# Side-chain substitutions in a minibinder against a bacterial ATP-binding protein

The target, a bacterial ATP-binding protein or possibly one domain of it: MKKSILALSFLAFCSVNALEIQEIKGLSYPESVYVDEESVYVSNLGKELAPLNKDNDGFIAKLNKDGKIIENDFIKNLNAPKGMSKIGDILYITDIDVVYGFNVKNKKEVFKLAIKNAVFLNDIAVLSDDVLLVSDTGTGFIHKIFLKDKKYENFIHLDPKYGGPNGLLVDKNTLFVAGYDPSDKTGGKIISIDINTKEIKELSDKVEQFDGIVFDKNKNLLISSWGKNLQGYIYNLKDGKEIKLNLKDIKGPADIFFDGEYLWVPKMAENALIKVKL

The starting binder, 92 residues long: MKKLNKSYGNREYKQLKKAFKKLKKDDEDSPFFNKPASIIARSYIMSLLKKLEEAVDDDDAEEYRRLLSLLLRAFGNRDDNFDFFDFLDDDD

Structure prediction before any mutation:
Amino acid sequence: MKKSILALSFLAFCSVNALEIQEIKGLSYPESVYVDEESVYVSNLGKELAPLNKDNDGFIAKLNKDGKIIENDFIKNLNAPKGMSKIGDILYITDIDVVYGFNVKNKKEVFKLAIKNAVFLNDIAVLSDDVLLVSDTGTGFIHKIFLKDKKYENFIHLDPKYGGPNGLLVDKNTLFVAGYDPSDKTGGKIISIDINTKEIKELSDKVEQFDGIVFDKNKNLLISSWGKNLQGYIYNLKDGKEIKLNLKDIKGPADIFFDGEYLWVPKMAENALIKVKL
Amino acid sequence: MKKLNKSYGNREYKQLKKAFKKLKKDDEDSPFFNKPASIIARSYIMSLLKKLEEAVDDDDAEEYRRLLSLLLRAFGNRDDNFDFFDFLDDDD
């Protein structure tokens, strides 16, 4: 057990009704986290906060479920990896303008698809065993990728008023999207899209820099927000309030993951990941 | 992409090339420096400018127009009154 884990556990015991939080350090601008039954995968932009630099210093770290880093460079030689989703043993990863797939058992690349004119590929959601949805925060497109045929098409092109699509969450016939303005001029919206009709509904009046979007165990939407001046937080859509973490503001809460018991939050500008018992 | 350059007016293209050079050189002096959200925005704008140069080299007018639209939207109507072309004039 790491000393930081013991310190966070002690803080939780000192606070009445405080959430149990563990902080995991030693990451390099972590953007996304994916948790399966045995392992935690964390995408790392690399040596700099440069999400679009093709400098070959990005990597995927592998942790165990207790938050111990098992292999810091589990998958290496990526540029600036971001969103991840897994089908079977294949971890699919966005890397600026390419979608990769790696077999997590042997670390071999088994899928590679370049998306022409992509700028800022971000999150991945699984629509079916053969189909991914991938957001491009820079162009406003959400792409539909057909894995067996190694091809893609445009699913939707969002109006800039929603920001660029960032976090993606599929629930049946609904796609939830967290919006992010990549020019940092305004912000994005939290929306839902009917997958068949493409009808868009705004789910909140907030305009902020949203990143990840997940359900908690009660199917309430939790969304990470960068806030203003690095005052980031986790927003609960049901009550319109931030989740109280009894921590300082999160600097760059990025793409989050709920594993059924814990919320995993990359603190991108803090080179850390937190694991929060909900 | 000489034909595309002539089609879109030499002034606008020269201004965008100047912006690219300035943003590359002025990392520490940039209004985006040392602010994580601003650093991401700078990275985005730099990527768009690089892709615009590639569209010119490839004579891809459709992609050039799309990238230019994204760049103009990124700089236009900013709440802080940031003017992209005024930014270029402050390089001395």

The site consists mostly of target loops. Leu49, Pro51, Leu52, Val119, Phe120 and Trp226 offer nonpolar surface, alongside polar groups such as Asn117, Ser183, Asp184 and Lys185. The binder lays its second helix across these loops, with further contacts from its third.

All structures and binding effects here are computed, and none has been measured. Each trial is compared with the reference, meaning the best design so far.

## 1. S43N

The binder's Ser43, in helix 2, rests against target Pro51. If the binder is edited by S43N, it is predicted to bind more strongly, and this variant becomes the reference.

Asn43 touches the target's Ala50, Pro51 and Leu52, and hydrogen-bonds to Asn53 and the Leu52 backbone. The longer amide probably reaches polar partners that serine cannot. Binder Ala37 also meets target Trp226.

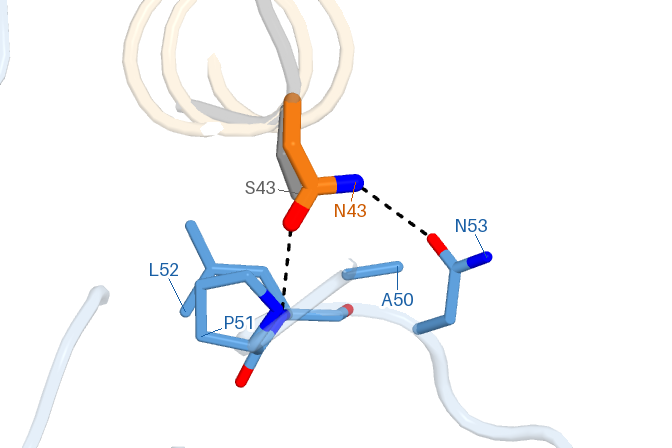
S43N, with the old side chain in gray, the new one in orange, and target Ala50, Pro51, Leu52 and Asn53 in blue. Only one of the repeated predictions is pictured each time, with dashes for its possible hydrogen bonds; the text follows the consensus of the predictions, so the two can differ.

## 2. R66K

Arg66, in binder helix 3, hydrogen-bonds to the backbone of target Asn117. The model says R66K leaves the interface about as strong as before, so the reference stands.

Lys66 finds no lasting partner, but binder Glu63 gains a hydrogen bond to target Asn117. Either that compensates, or the arginine's bond is worth little.

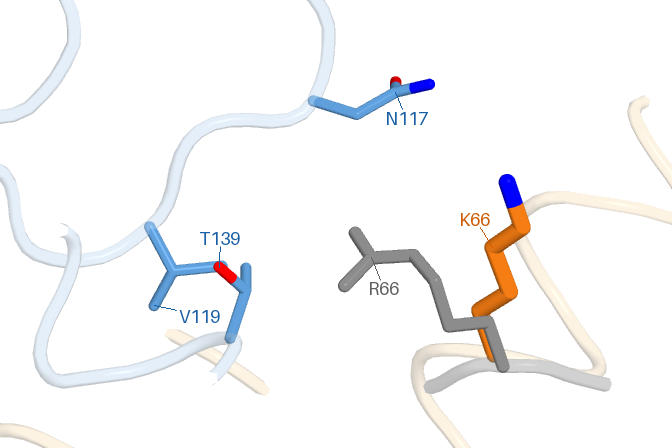
R66K beside target Asn117, Val119 and Thr139.

## 3. Y44F

Binder Tyr44, in helix 2, lies among the target's Leu52, Val119, Gly138, Pro182 and Ser183, and hydrogen-bonds to the Gly138 backbone. Now, when it comes to Y44F, predicted binding stays about where it was, and tyrosine is retained.

Phe44 loses the hydrogen bond and the Ser183 contact but keeps the rest, suggesting that the hydroxyl is dispensable. Target Asp184 also gains a salt bridge with binder Lys35 and a contact with binder Ala37, which could mask a small cost.

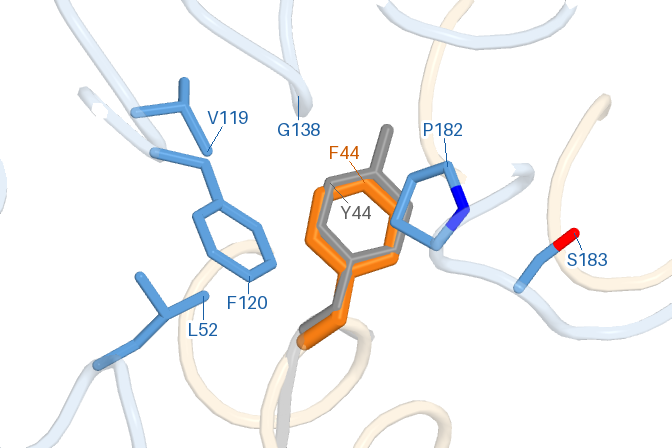
Y44F among target Leu52, Val119, Phe120, Gly138, Pro182 and Ser183.

## 4. Y44M

This substitution puts a flexible thioether where the same tyrosine meets target Leu52, Val119 and their neighbors. With Y44M, the binder is expected to hold the target about as strongly, and the reference is unchanged.

Met44 touches the same residues as phenylalanine, and the same Asp184 contacts appear. Nonpolar bulk apparently serves here even without an aromatic ring.

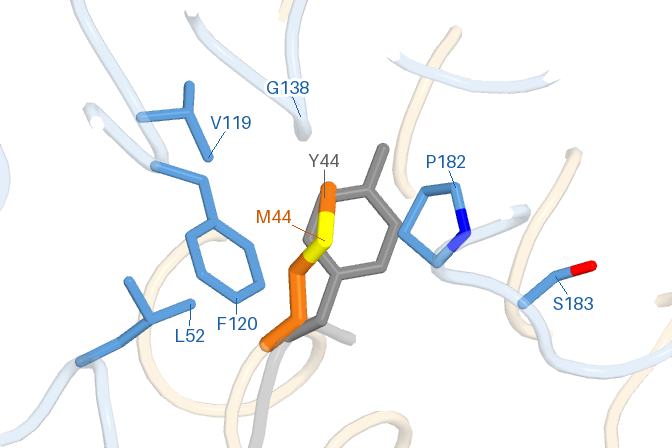
Y44M among target Leu52, Val119, Phe120, Gly138, Pro182 and Ser183.

## 5. S47Q, V56I and R66M

In binder helix 2, Ser47 touches target Leu52, while Val56 has no regular target partner. Binder Arg66 still bonds to the backbone of target Asn117. The model says S47Q, V56I and R66M together strengthen the interface, so all three join S43N in the reference.

Gln47 keeps the Leu52 contact and adds a hydrogen bond to target Asn53. Met66 settles against target Thr139, and Ile56 stays out of the interface. Elsewhere, binder Asp60 forms a salt bridge with target Lys116, and binder Ala37 meets target Asp184. Glutamine's reach and methionine's packing are both plausible contributors, but the trial cannot separate them.

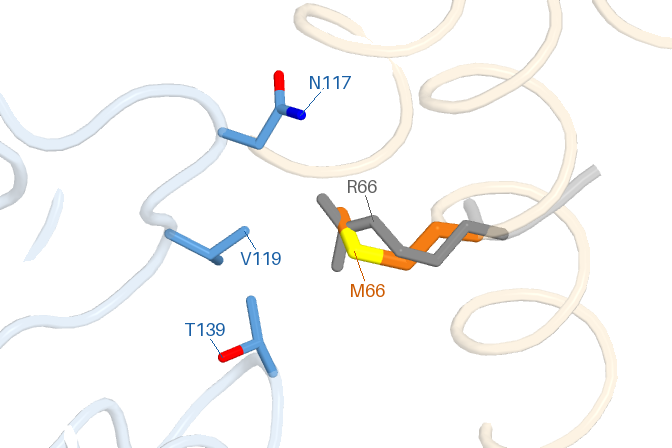
R66M with target Asn117, Val119 and Thr139.

## 6. A41P

Binder Ala41 sits within helix 2, against target Ser183. When it comes to A41P, modelled binding gets worse, and alanine stays.

Pro41 touches both Ser183 and Asp184 of the target. However, binder Pro36 loses target Trp226 and Ala269, and binder Ala37 loses Asp184. Proline lacks the backbone NH needed for helical hydrogen bonding, so it may distort the preceding turn.

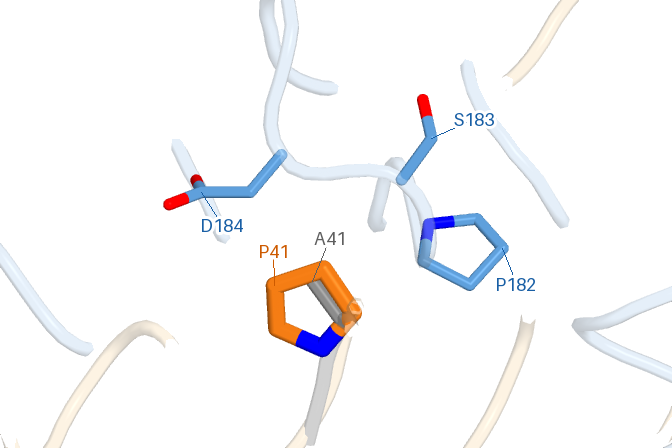
A41P beside target Pro182, Ser183 and Asp184.

## 7. L67F

Leu67, in binder helix 3, only grazes target Val119. If the binder takes L67F, it is predicted to bind about as strongly, so the substitution is not carried forward.

Phe67 lies against target Asn117 and Val119, and target Lys116 switches its salt bridge from binder Asp60 to Glu63. Meanwhile, binder Gln47 loses its hydrogen bond to target Asn53, and binder Lys51 its packing against Val119. The gains and losses seem to cancel.

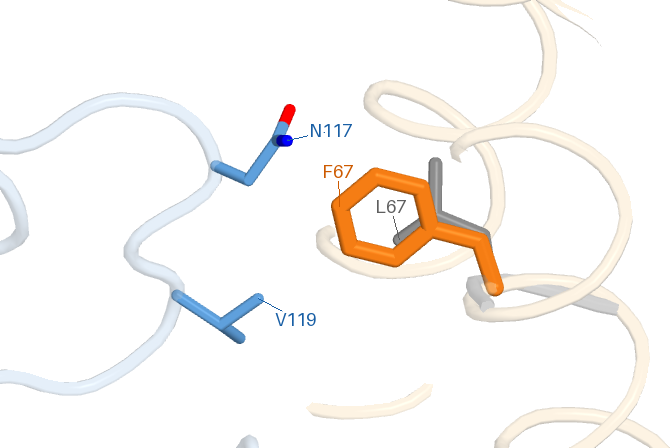
L67F next to target Asn117 and Val119.

## 8. S30V, A41P and L67I

On the binder, loop residue Ser30 makes no persistent target contact, Ala41 meets target Ser183, and Leu67 skims target Val119. The model says that combining S30V, A41P and L67I weakens the interface, and none is kept.

Val30 and Ile67 engage the target no more than their predecessors. Pro41 again reaches target Asp184, with the same losses at binder Pro36 and Ala37 as in trial 6. Proline is therefore the likeliest cause, though the other two may contribute.

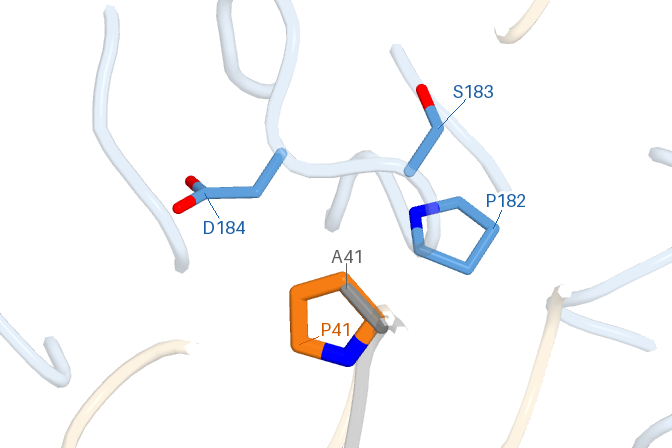
A41P in the combined variant, with target Pro182, Ser183 and Asp184.

## 9. S38D, L48F and D79E

In binder helix 2, Ser38 brushes target Asp184 and Leu48 leans on target Val119. The binder's loop residue Asp79 has no stable partner on the target. Now, with S38D, L48F and D79E, predicted binding gets much worse, and the reference stands.

Asp38 puts a negative charge near target Asp184, Phe48 still touches Val119, and Glu79 remains unengaged. Binder Ala37 loses target Asp184 and Trp226, and binder Gln47 its bond to target Asn53. Charge repulsion is a reasonable suspect, as is the larger ring, but neither is isolated here.

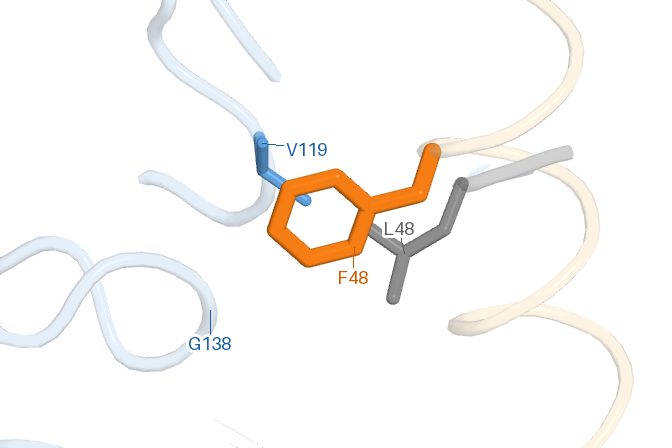
L48F in the combined variant, with target Val119 and Gly138.

## 10. D26Q

Asp26 lies in binder helix 1, outside the interface. If the binder is edited by D26Q, it is expected to bind about as well as before, so aspartate stays.

Gln26 does not engage the target either, and no other contacts change. The charge here is probably too distant to matter.

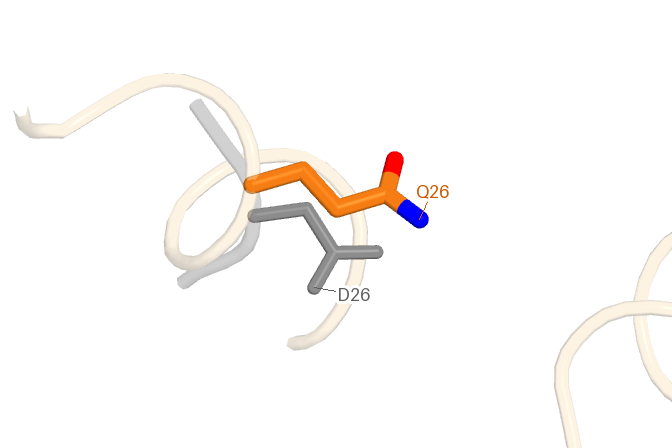
D26Q, with no target residue near enough to be drawn.

## 11. K35W

Binder Lys35, in the loop before helix 2, rests on target Leu230. The model says K35W weakens the interface, and lysine is retained.

Despite its large hydrophobic surface, Trp35 finds no settled place on the target. Binder Pro36 and Ala37 both lose target Trp226, and Ala37 also loses target Asp184. The rigid indole may not fit where a slender lysine does, shifting the start of the helix.

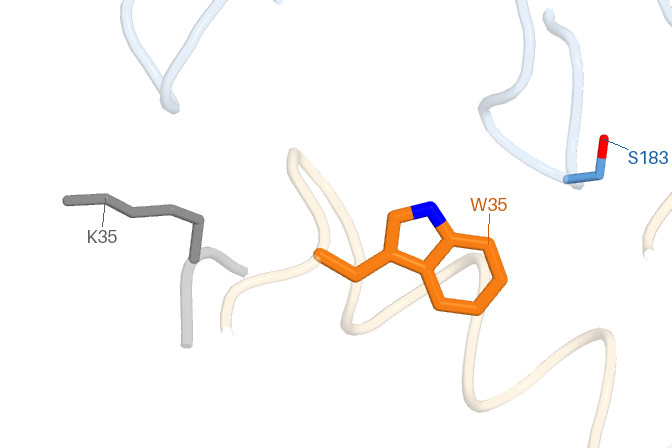
K35W near target Ser183, with the old binder laid onto the new pose.

## 12. I39L

Ile39, in binder helix 2, sits against target Leu49. When it comes to I39L, computed binding gets worse, so the reference keeps isoleucine.

Leu39 hardly reaches Leu49, and binder Pro36 and Ala37 again part from target Trp226. The two side chains are isomers, so shape is the likely explanation: branching at the beta carbon seems to suit this spot better.

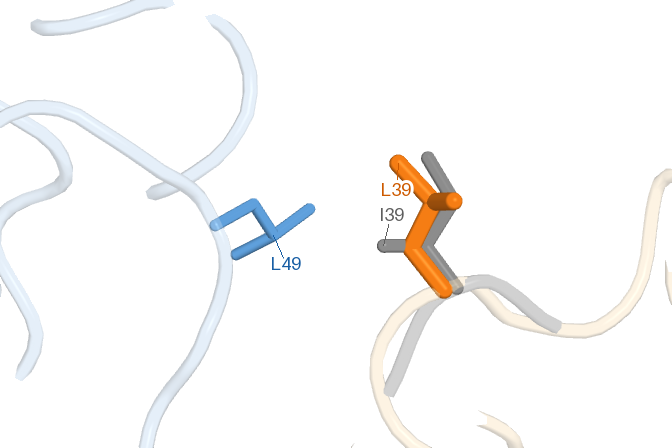
I39L beside target Leu49.

## 13. L48F

Binder Leu48, which contacts target Val119, is now changed on its own. With L48F alone, the binder is predicted to bind less strongly, and the substitution is dropped.

Phe48 keeps Val119, but binder Gln47 loses its bond to target Asn53, as in trial 9. Binder Pro36 and Glu63 also lose target Trp226 and Asn117, respectively. The ring may nudge the binder out of position, at a cost that a new salt bridge from binder Lys51 to target Asp97 does not repay. The larger drop in trial 9 suggests an added penalty there, more plausibly from S38D than D79E.

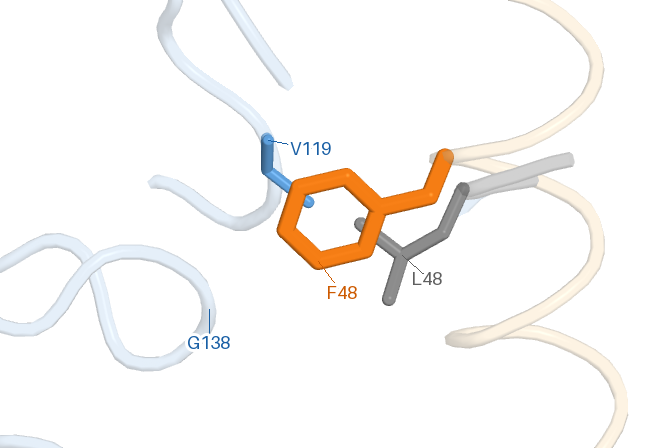
L48F alone, with target Val119 and Gly138.

## 14. Y44D

Binder Tyr44 still fills the space among target Leu52, Val119, Gly138, Pro182 and Ser183. The model says Y44D greatly weakens the interface, so tyrosine stays.

The variant cannot be placed reliably on the target, leaving no contacts to interpret. Since phenylalanine and methionine are tolerated, aspartate probably removes needed bulk and brings a charge into largely nonpolar surroundings.

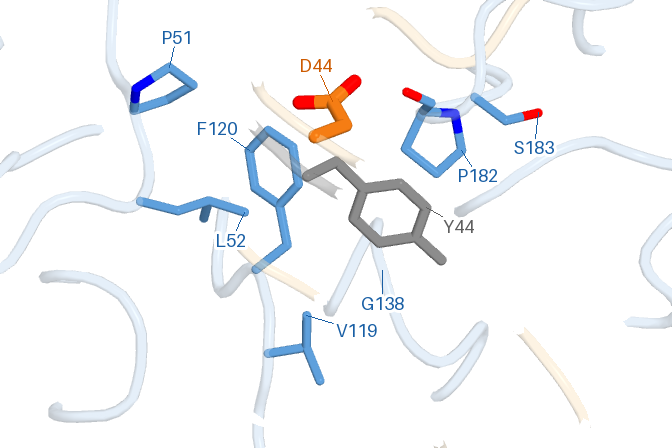
Y44D laid onto the earlier design's pose, with target Pro51, Leu52, Val119, Phe120, Gly138, Pro182 and Ser183.

## The resulting design

The best design is that of trial 5, which carries S43N, S47Q, V56I and R66M. Its interface is confidently modelled, and it is predicted to bind better than the start.

Final sequence: MKKLNKSYGNREYKQLKKAFKKLKKDDEDSPFFNKPASIIARNYIMQLLKKLEEAIDDDDAEEYRMLLSLLLRAFGNRDDNFDFFDFLDDDD

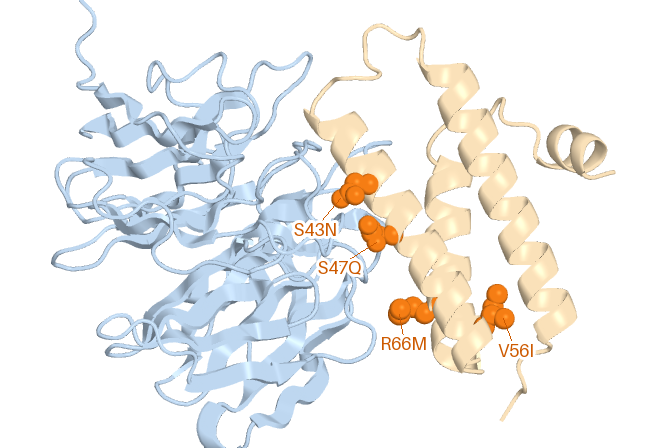
The whole final complex, with the target in pale blue, the binder in pale orange, and side chains that differ from the start as orange spheres.

## What this target wants from a binder

The predictions favor a helix with closely fitted nonpolar side chains: isoleucine at binder position 39 against target Leu49, leucine at 48 against target Val119, and tyrosine, phenylalanine or methionine at 44. Binder Pro36, Ala37 and Ile40 cover target Trp226. They are never substituted, but several variants with weaker predicted binding lose contacts at 36 or 37.

Among polar groups, the predictions favor asparagine at 43, bonding to target Asn53 and the Leu52 backbone. Glutamine at 47 and methionine at 66 are supported only as a set with V56I.

They disfavor proline at 41, tryptophan in place of Lys35, leucine at 39, phenylalanine at 48 and especially aspartate at 44. An acidic side chain at 38, next to target Asp184, is probably also best avoided.